# An antibody Fv against an antibiotic biosynthesis monooxygenase

The binder covered a mostly helical surface of a gammaproteobacterial antibiotic biosynthesis monooxygenase, where lysines and arginines lay among hydrophobic side chains, and reached a neighbouring strand. Every verdict on binding came from a prediction, and the structures too were computed rather than measured.

Target: MYAVIFKAVIADLDSSYYETASQLRSRAMELYGCSSIESYQEGDREISISYWRDEEQIVKWKRDQVHLKAQRKGCEKWYRSYQVEVVKLVKQYEQGVLD

Starting design: VH: EVQLVQSGAEVKKPGESLKISCKGSGYTFTLADIGWVRQMPGKGLEWMGMITDFPDLKYYSEKFKVQVTISADKSISTAYLQWSSLKASDTAMYYCARDSVQLPGALVYWGQGTLVTVSS VL: DIVMTQTPLSLSVTPGQPASISCRSSQSSLEDDTNAFPHWYLQKPGQSPQLLIYENSKRASGVPDRFSGSGSGTDFTLKISRVEAEDVGVYYCMQLGHLPDTFGQGTKVEIK

Modelled complex:
């Protein structure tokens, strides 16, 4: 339905980053209705795509207290720059099955 | 410098409509959440609701959900708070406020306030 | 909704003396030693609110070090080590992270 696309240029991913990312993934999916999250990193570039049925849940997720604190840490330390895009899924098709 | 400039004070009668504005300037990105805060005479601050810049979504405190409409015209960096039918109990100061990239969700920059007086 | 409860609602302070304002939330902030809220605001007479403290203990840009925030769980405190004339106004604690955002009732600080 909707995808949130996060793109970042990495500055400094300290030891707390990956634990925080795991916590955020669990919270988004378990508490806020995120259906799936895919993340990829190549060099100093990261892209994360999350999928949502309801725009209101995206707003609630944006305002989650754990997420807010992580957003601030990302701005201070983890990322040199980042971009967020919210897009509506118009069409989807698949070929092959990945387990 | 980030600035939020609100429209001027309003004197209205019960049943009249009203739309007040909050115009932002002095910043280079458009992904700011704008919140509205009411302060009744001699009372504390009340969070009314917000509009996100992208996606264009609104969230209201339940108390205000049917009382007001929050909107924006992003082409002129302006948020609005609107009543279709004012009541005397709507007499208050109304502030807009926005967050910053460093403090997402916080009310960092504040407008000067718009005084709305509703009396017979 | 999270209820933020401030005490006292009013206090009168001799210049140069300390002041302390309590804020209690109906729901805990983060469980560890990091807190996402409260934020603290000062509204001086005739002015818009201004941010003083964010995330419980961090001073906003330009805020004097006589202002400090502390606490954890549900109980939080704003302290002014030496109250000055320009500190007069109403202080609010605020939570965010659980929509809708909510303010405490405010604490009016006056000079004796």
């Amino acid at each position: 339905m909707y995808a949130v696309i996060f793109k970042a240029v990495i500055a400094d991913l300290d030891s707390s980053y990956y634990e925080t990312a795991s916590q955020l993934r669990s919270r988004a999916m378990e508490l806020y209705g995120c259906s799936s999250i895919e993340s990829y990193q190549e060099g100093d570039r990261e892209i994360s795509i999350s999928y949502w049925r309801d725009e209101e849940q995206i707003v609630k997720w944006k305002r989650d207290q754990v997420h807010l604190k992580a957003q601030r840490k990302g701005c201070e330390k983890w990322y040199r720059s980042y971009q967020v895009e919210v897009v509506k899924l118009v069409k989807q098709y698949e070929q092959g099955v990945l387990d | 410098e980030v600035q939020l400039v609100q429209s001027g004070a309003e004197v209205k009668k019960p049943g009249e409509s009203l739309k007040i504005s909050c115009k932002g300037s002095g910043y280079t990105f458009t992904l700011a959440d704008i919140g509205w805060v009411r302060q009744m005479p001699g009372k504390g601050l009340e969070w009314m609701g917000m509009i996100t810049d992208f996606p264009d979504l609104k969230y209201y405190s339940e108390k205000f959900k049917v009382q007001v409409t929050i909107s924006a015209d992003k082409s002129i960096s302006t948020a609005y708070l609107q009543w279709s039918s004012l009541k005397a109990s709507d007499t208050a100061m109304y502030y807009c406020a926005r967050d910053s990239v460093q403090l997402p969700g916080a009310l960092v920059y504040w407008g000067q306030g718009t005084l709305v007086t509703v009396s017979s | 909704d999270i209820v933020m409860t401030q005490t006292p609602l009013s206090l009168s302070v001799t210049p140069g003396q300390p002041a302390s304002i309590s804020c209690r939330s109906s729901q805990s902030s983060l469980e560890d030693d990091t807190n996402a809220f409260p934020h603290w605001y000062l509204q001086k007479p005739g002015q818009s609110p201004q941010l003083l403290i964010y995330e419980n203990s961090k001073r906003a840009s330009g805020v004097p070090d006589r202002f400090s925030g502390s606490g954890s769980g549900t109980d939080f405190t704003l302290k002014i080590s030496r109250v000055e004339a320009e500190d007069v106004g109403v202080y609010y604690c605020m939570q965010l992270g659980h929509l809708p955002d909510t303010f405490g009732q405010g604490t009016k600080v006056e000079i004796k």

Binder residues are marked HC (heavy chain) or LC (light chain), and unmarked residues belong to the target. Numbering is sequential along each chain. Each trial was built on and compared with the reference, the best design up to that point.

## The loops around R72

Trial 1, HC Q102G with LC L30D/K58I, was predicted to be harmful. LC I58 removed a positive charge near R72, but the binder shifted, and its CDR-H2 loop lost contacts with V59, K60 and V86. The glycine may have loosened CDR-H3.

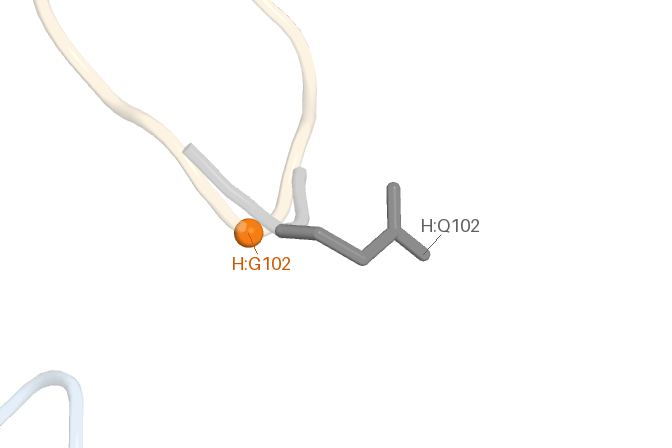
HC Q102G, with the old binder overlaid on the new pose, the old side chain gray and the new orange; target residues, otherwise blue, were too distant to draw. Throughout, dashed lines are the polar contacts of just the one model drawn; the text follows the consensus of the predictions, so the two can differ.

In trial 2, HC F54L/Q102R with LC K58N was predicted to be harmless but no improvement, and was not kept. HC L54 settled against V84 and V86, whereas the phenylalanine had only brushed E85. HC R102 and LC N58 merely grazed R72.

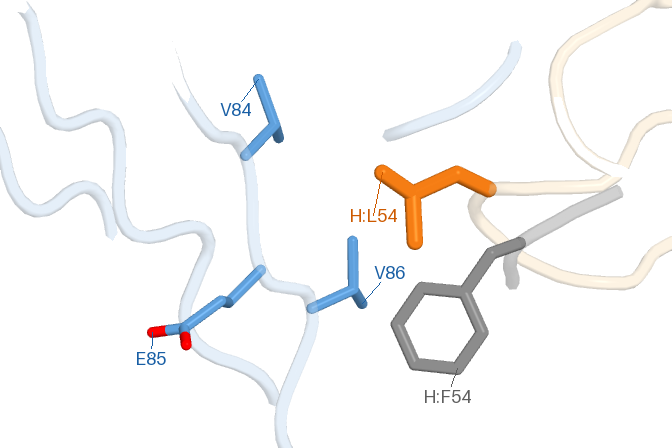
HC F54L beside target V84, E85 and V86.

## The light-chain loops and R63

Trial 3, LC E31D/H98P/P100T, made the design far more likely to bind, by the model. LC P98 and LC T100 both formed backbone hydrogen bonds to R63, from positions that had scarcely met the target. Moving the proline may have reshaped CDR-L3 around that arginine. LC D31 also gained a salt bridge to R27, despite lying near the acidic D64. The three effects could not be separated, and all three replacements entered the reference.

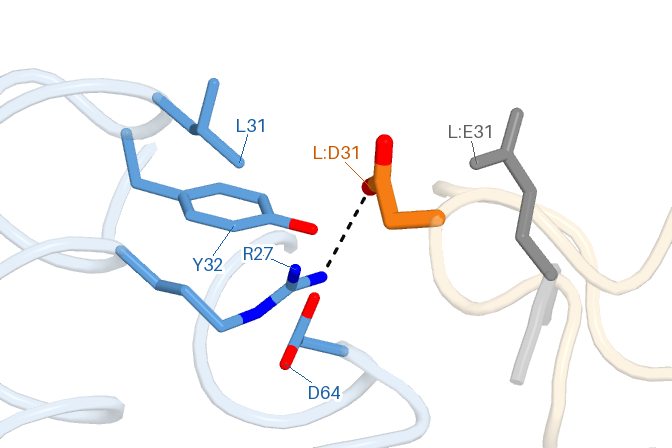
LC E31D with target R27, L31, Y32 and D64, the old binder overlaid on the new pose.

With HC M50Y and LC F37Y/T100E, trial 4 was less likely to bind, by the model. HC Y50 added a hydrogen bond to R63, but LC E100 lost the threonine's backbone bond to it, and LC Y37 drew back from Q65 and K69. An extra acid near the arginine produced no salt bridge.

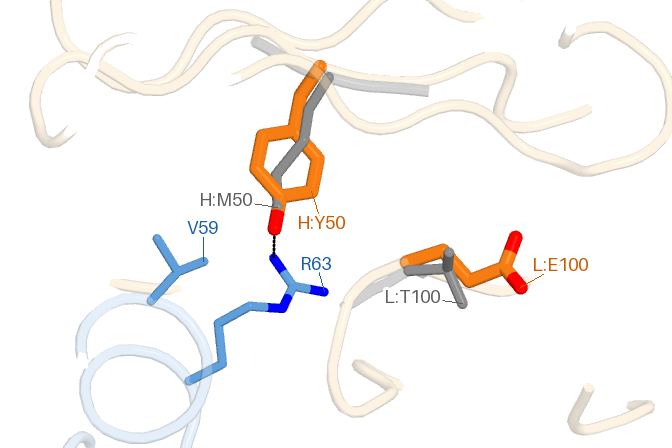
HC M50Y and LC T100E near target V59 and R63.

Trial 5 combined HC V101F with LC G97M/L99Q and was predicted to be very harmful. LC L99 had spanned E56, V59 and K60, while the polar glutamine held only K60. That loss may have outweighed the closer fit of HC F101 against C75 and Y82. LC M97 kept the backbone bond to R63.

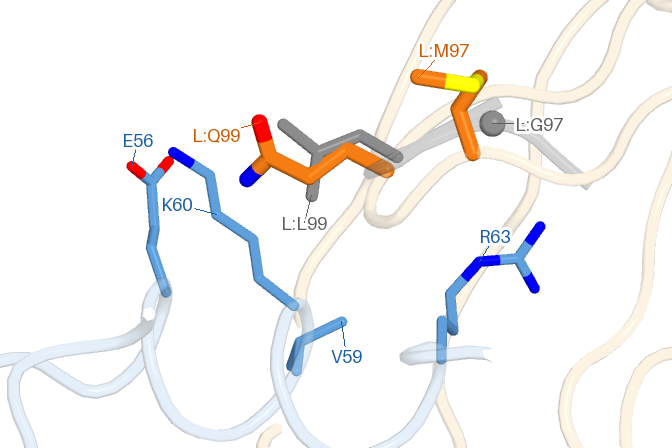
LC G97M/L99Q with target E56, V59, K60 and R63.

## CDR-H2 between helix and strand

The model rated trial 6, HC F54I/Y59N with LC Y54R, far less likely to bind. HC N59 gave up the tyrosine's hydrogen bond to E56 and most of its packing, and LC R54 set a positive charge beside R72. A new backbone bond from HC I54 to K62 apparently could not compensate.

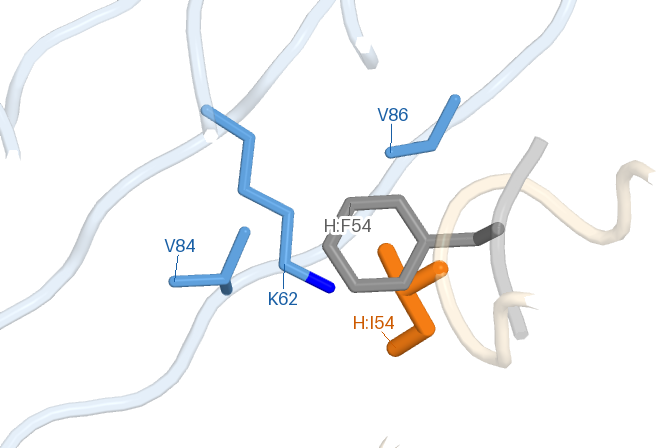
HC F54I among target K62, V84 and V86.

HC M50S/F54Q with LC F37L, in trial 7, was also predicted to be very harmful. The original side chains had rested on R63, on V86, and on Q65 and K69, respectively, and their smaller or more polar successors lost those contacts. The binder shifted, and the salt bridge from HC D33 to K62 broke.

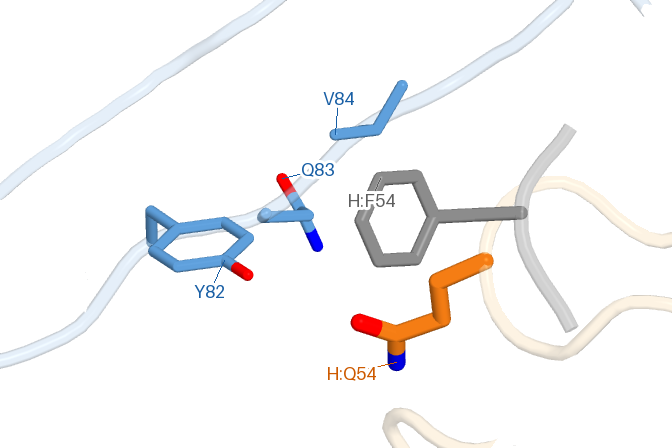
HC F54Q with target Y82, Q83 and V84, the old binder overlaid on the new pose.

Trial 8, HC P55L/L57I/L103F, lowered the modelled likelihood of binding. HC L55 traded V59 for V86, and HC I57 stayed against E55. The clearer losses were at HC F103, which left the leucine's place against R72, and at HC Y59, which no longer hydrogen-bonded to E56.

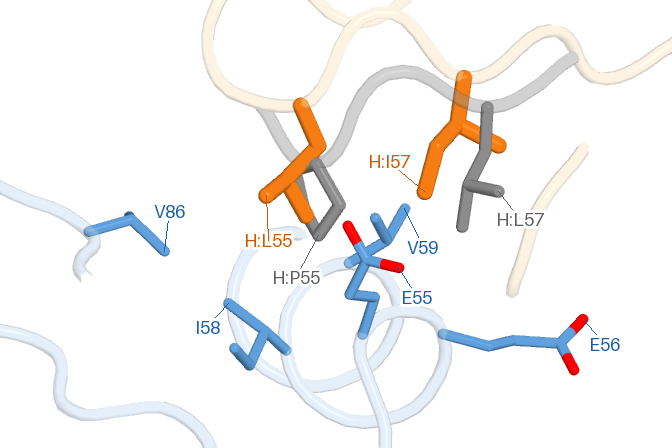
HC P55L/L57I facing target E55, E56, I58, V59 and V86.

## The light chain opposite R63 and R72

For trial 9, HC F54L with LC L96Q/D101S, the predicted effect was harmful. LC S101 lost the aspartate's salt bridge to R63, and LC Q96 hardly reached that arginine, although HC D33 now paired with it. HC L54 retained contact with V86 and had appeared in a harmless trial, so the light-chain replacements seemed the likelier cause.

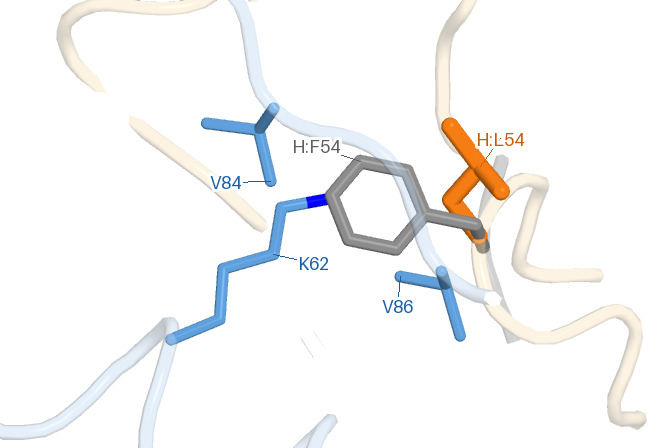
HC F54L near target K62, V84 and V86.

Trial 10 introduced LC S29Y/E55W/P98E and was less likely to bind, by the model. LC W55 still lay against R72 but lacked the glutamate's salt bridge and its contact with K69. LC E98 kept the backbone bond to R63 and LC Y29 stayed clear of the target, which pointed to the lost charge pair.

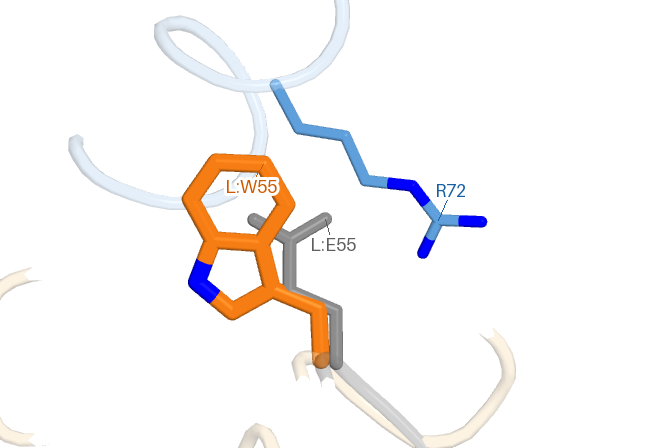
LC E55W beside target R72, the old binder overlaid on the new pose.

In trial 11, HC F54Y with LC Y54R/E55G was predicted to be very harmful. R72 lost its acidic partner and faced another arginine, plausibly turning attraction into repulsion. HC Y54 rested on V86 as the phenylalanine had.

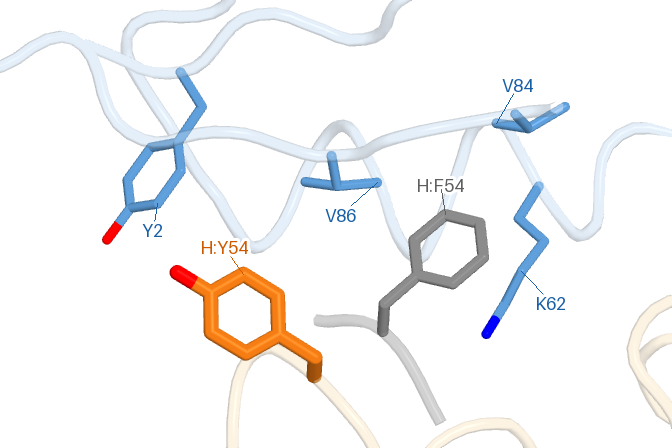
HC F54Y with target Y2, K62, V84 and V86.

## The surface around V59

Trial 12, HC P55F/L57K with LC T34S, was predicted to be helpful. HC F55 kept the proline's contacts with E55, I58 and V59 and extended to Y2 and V86, suggesting that the larger ring filled this mostly hydrophobic patch better. HC K57 still lay along E55 and added a salt bridge to it. LC S34 hydrogen-bonded to K69, where the threonine had made no lasting contact. Although the salt bridge from LC D31 to R27 disappeared, this design became the reference, with the credit unresolved among its replacements.

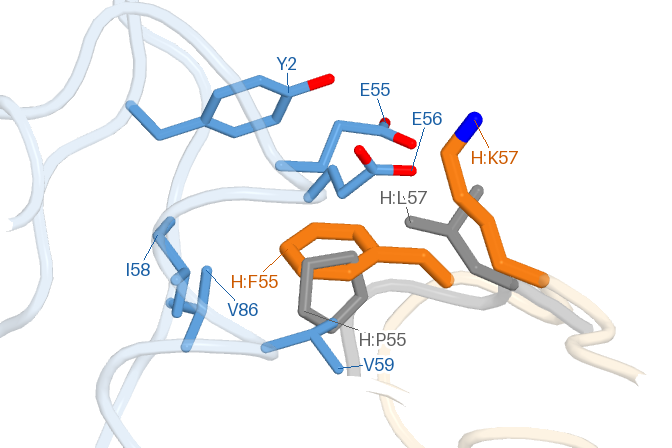
HC P55F/L57K with target Y2, E55, E56, I58, V59 and V86.

LC S29I/L96R/L99N left trial 13 far less likely to bind, by the model. LC R96 brought a like charge to R63, LC N99 abandoned the leucine's footing on E56, V59 and K60, and LC I29 could not keep the serine's hydrogen bond to Q65. Any of these could have contributed.

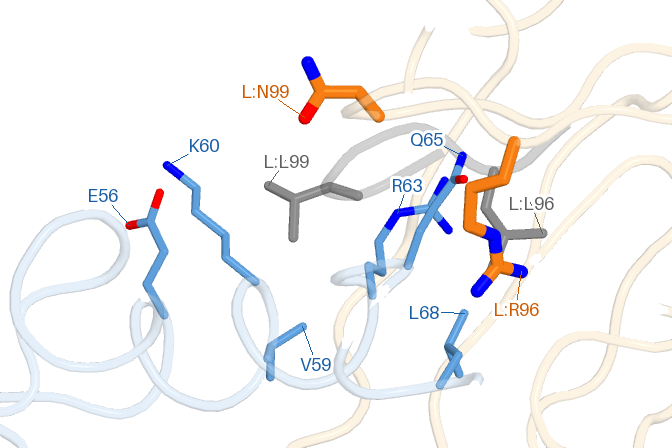
LC L96R/L99N with target E56, V59, K60, R63, Q65 and L68.

Trial 14 paired HC Y59R/G105A with LC S29G, a combination predicted to be very harmful. HC R59 exchanged the tyrosine's packing against E56 and V59 for a probable repulsion from R63. LC G29 lost the bond to Q65, and HC K57 parted from E55, while HC A105 made closer contact with L68.

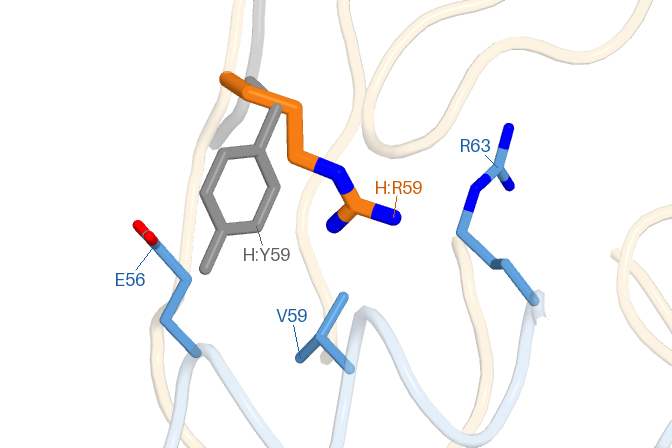
HC Y59R near target E56, V59 and R63.

## CDR-L3 and the neighbouring loops

After LC E55R/L96F/D101G, the design in trial 15 was far less likely to bind, by the model. It could not be placed reliably on the target, so no new contacts explained the result. The replacements had removed the acids paired with R72 and R63, reversing one charge, which was a plausible cause.

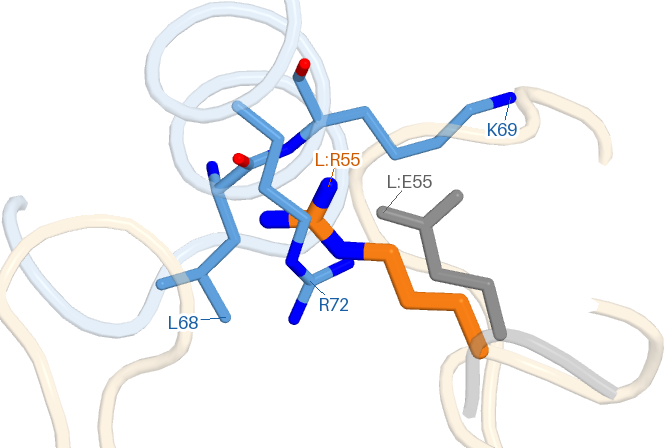
LC E55R with target L68, K69 and R72, the variant overlaid on the reference pose.

Trial 16, HC F55Y with LC G97Q/L99Q, was predicted to be very harmful as well. Its position on the target was again too uncertain to interpret. In the reference, HC F55 and LC L99 had both leaned on V59, a surface that may have tolerated polar groups poorly.

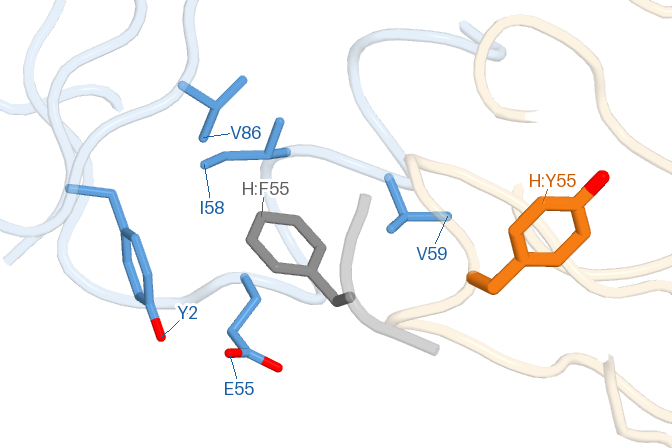
HC F55Y with target Y2, E55, I58, V59 and V86, the variant overlaid on the reference pose.

The model judged trial 17, LC N35L/L99F/D101Y, far less likely to bind. LC Y101 lay against R63 and hydrogen-bonded to it, but offered no opposite charge. LC F99 held V59 and K60 while losing E56, and LC L35 remained peripheral. The rings seemed poor substitutes for aspartate and leucine.

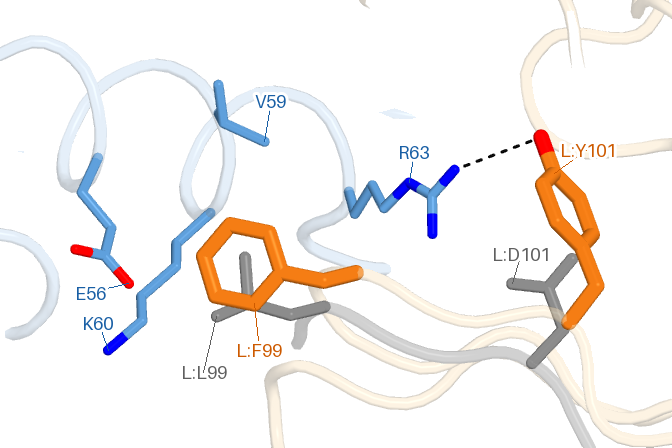
LC L99F/D101Y beside target E56, V59, K60 and R63.

## The whole interface

The best design came from trial 12. It carried HC P55F/L57K and LC E31D/T34S/H98P/P100T and was, by the model, far more likely to bind than the starting design.

Final design: VH: EVQLVQSGAEVKKPGESLKISCKGSGYTFTLADIGWVRQMPGKGLEWMGMITDFFDKKYYSEKFKVQVTISADKSISTAYLQWSSLKASDTAMYYCARDSVQLPGALVYWGQGTLVTVSS VL: DIVMTQTPLSLSVTPGQPASISCRSSQSSLDDDSNAFPHWYLQKPGQSPQLLIYENSKRASGVPDRFSGSGSGTDFTLKISRVEAEDVGVYYCMQLGPLTDTFGQGTKVEIK

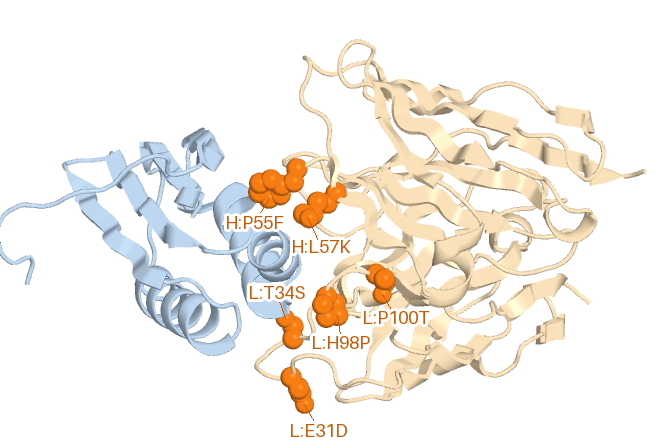
The final complex, with the target pale blue, the binder pale orange and the side chains changed from the start as orange spheres.

Because the replacements came in groups, preferences at single positions remained inferences. The predictions favored surrounding R63 with an acid at LC D101, backbone hydrogen bonds from LC G97, LC P98 and LC T100, and nonpolar support from LC L96 and HC M50. Farther along the helix, they favored the acidic LC E55 and hydrophobic HC L103 against R72, with the small polar LC S29 and LC S34 meeting Q65 and K69.

Around V59 and V86, they favored aromatic rings at HC F55 and HC Y59, leucine at LC position 99, phenylalanine or leucine at HC position 54, and HC K57 opposite E55. They went against designs that put polar side chains at LC position 99, removed the acid facing either R63 or R72, or placed arginine at LC positions 54, 55 or 96 or HC position 59, next to this already positive surface.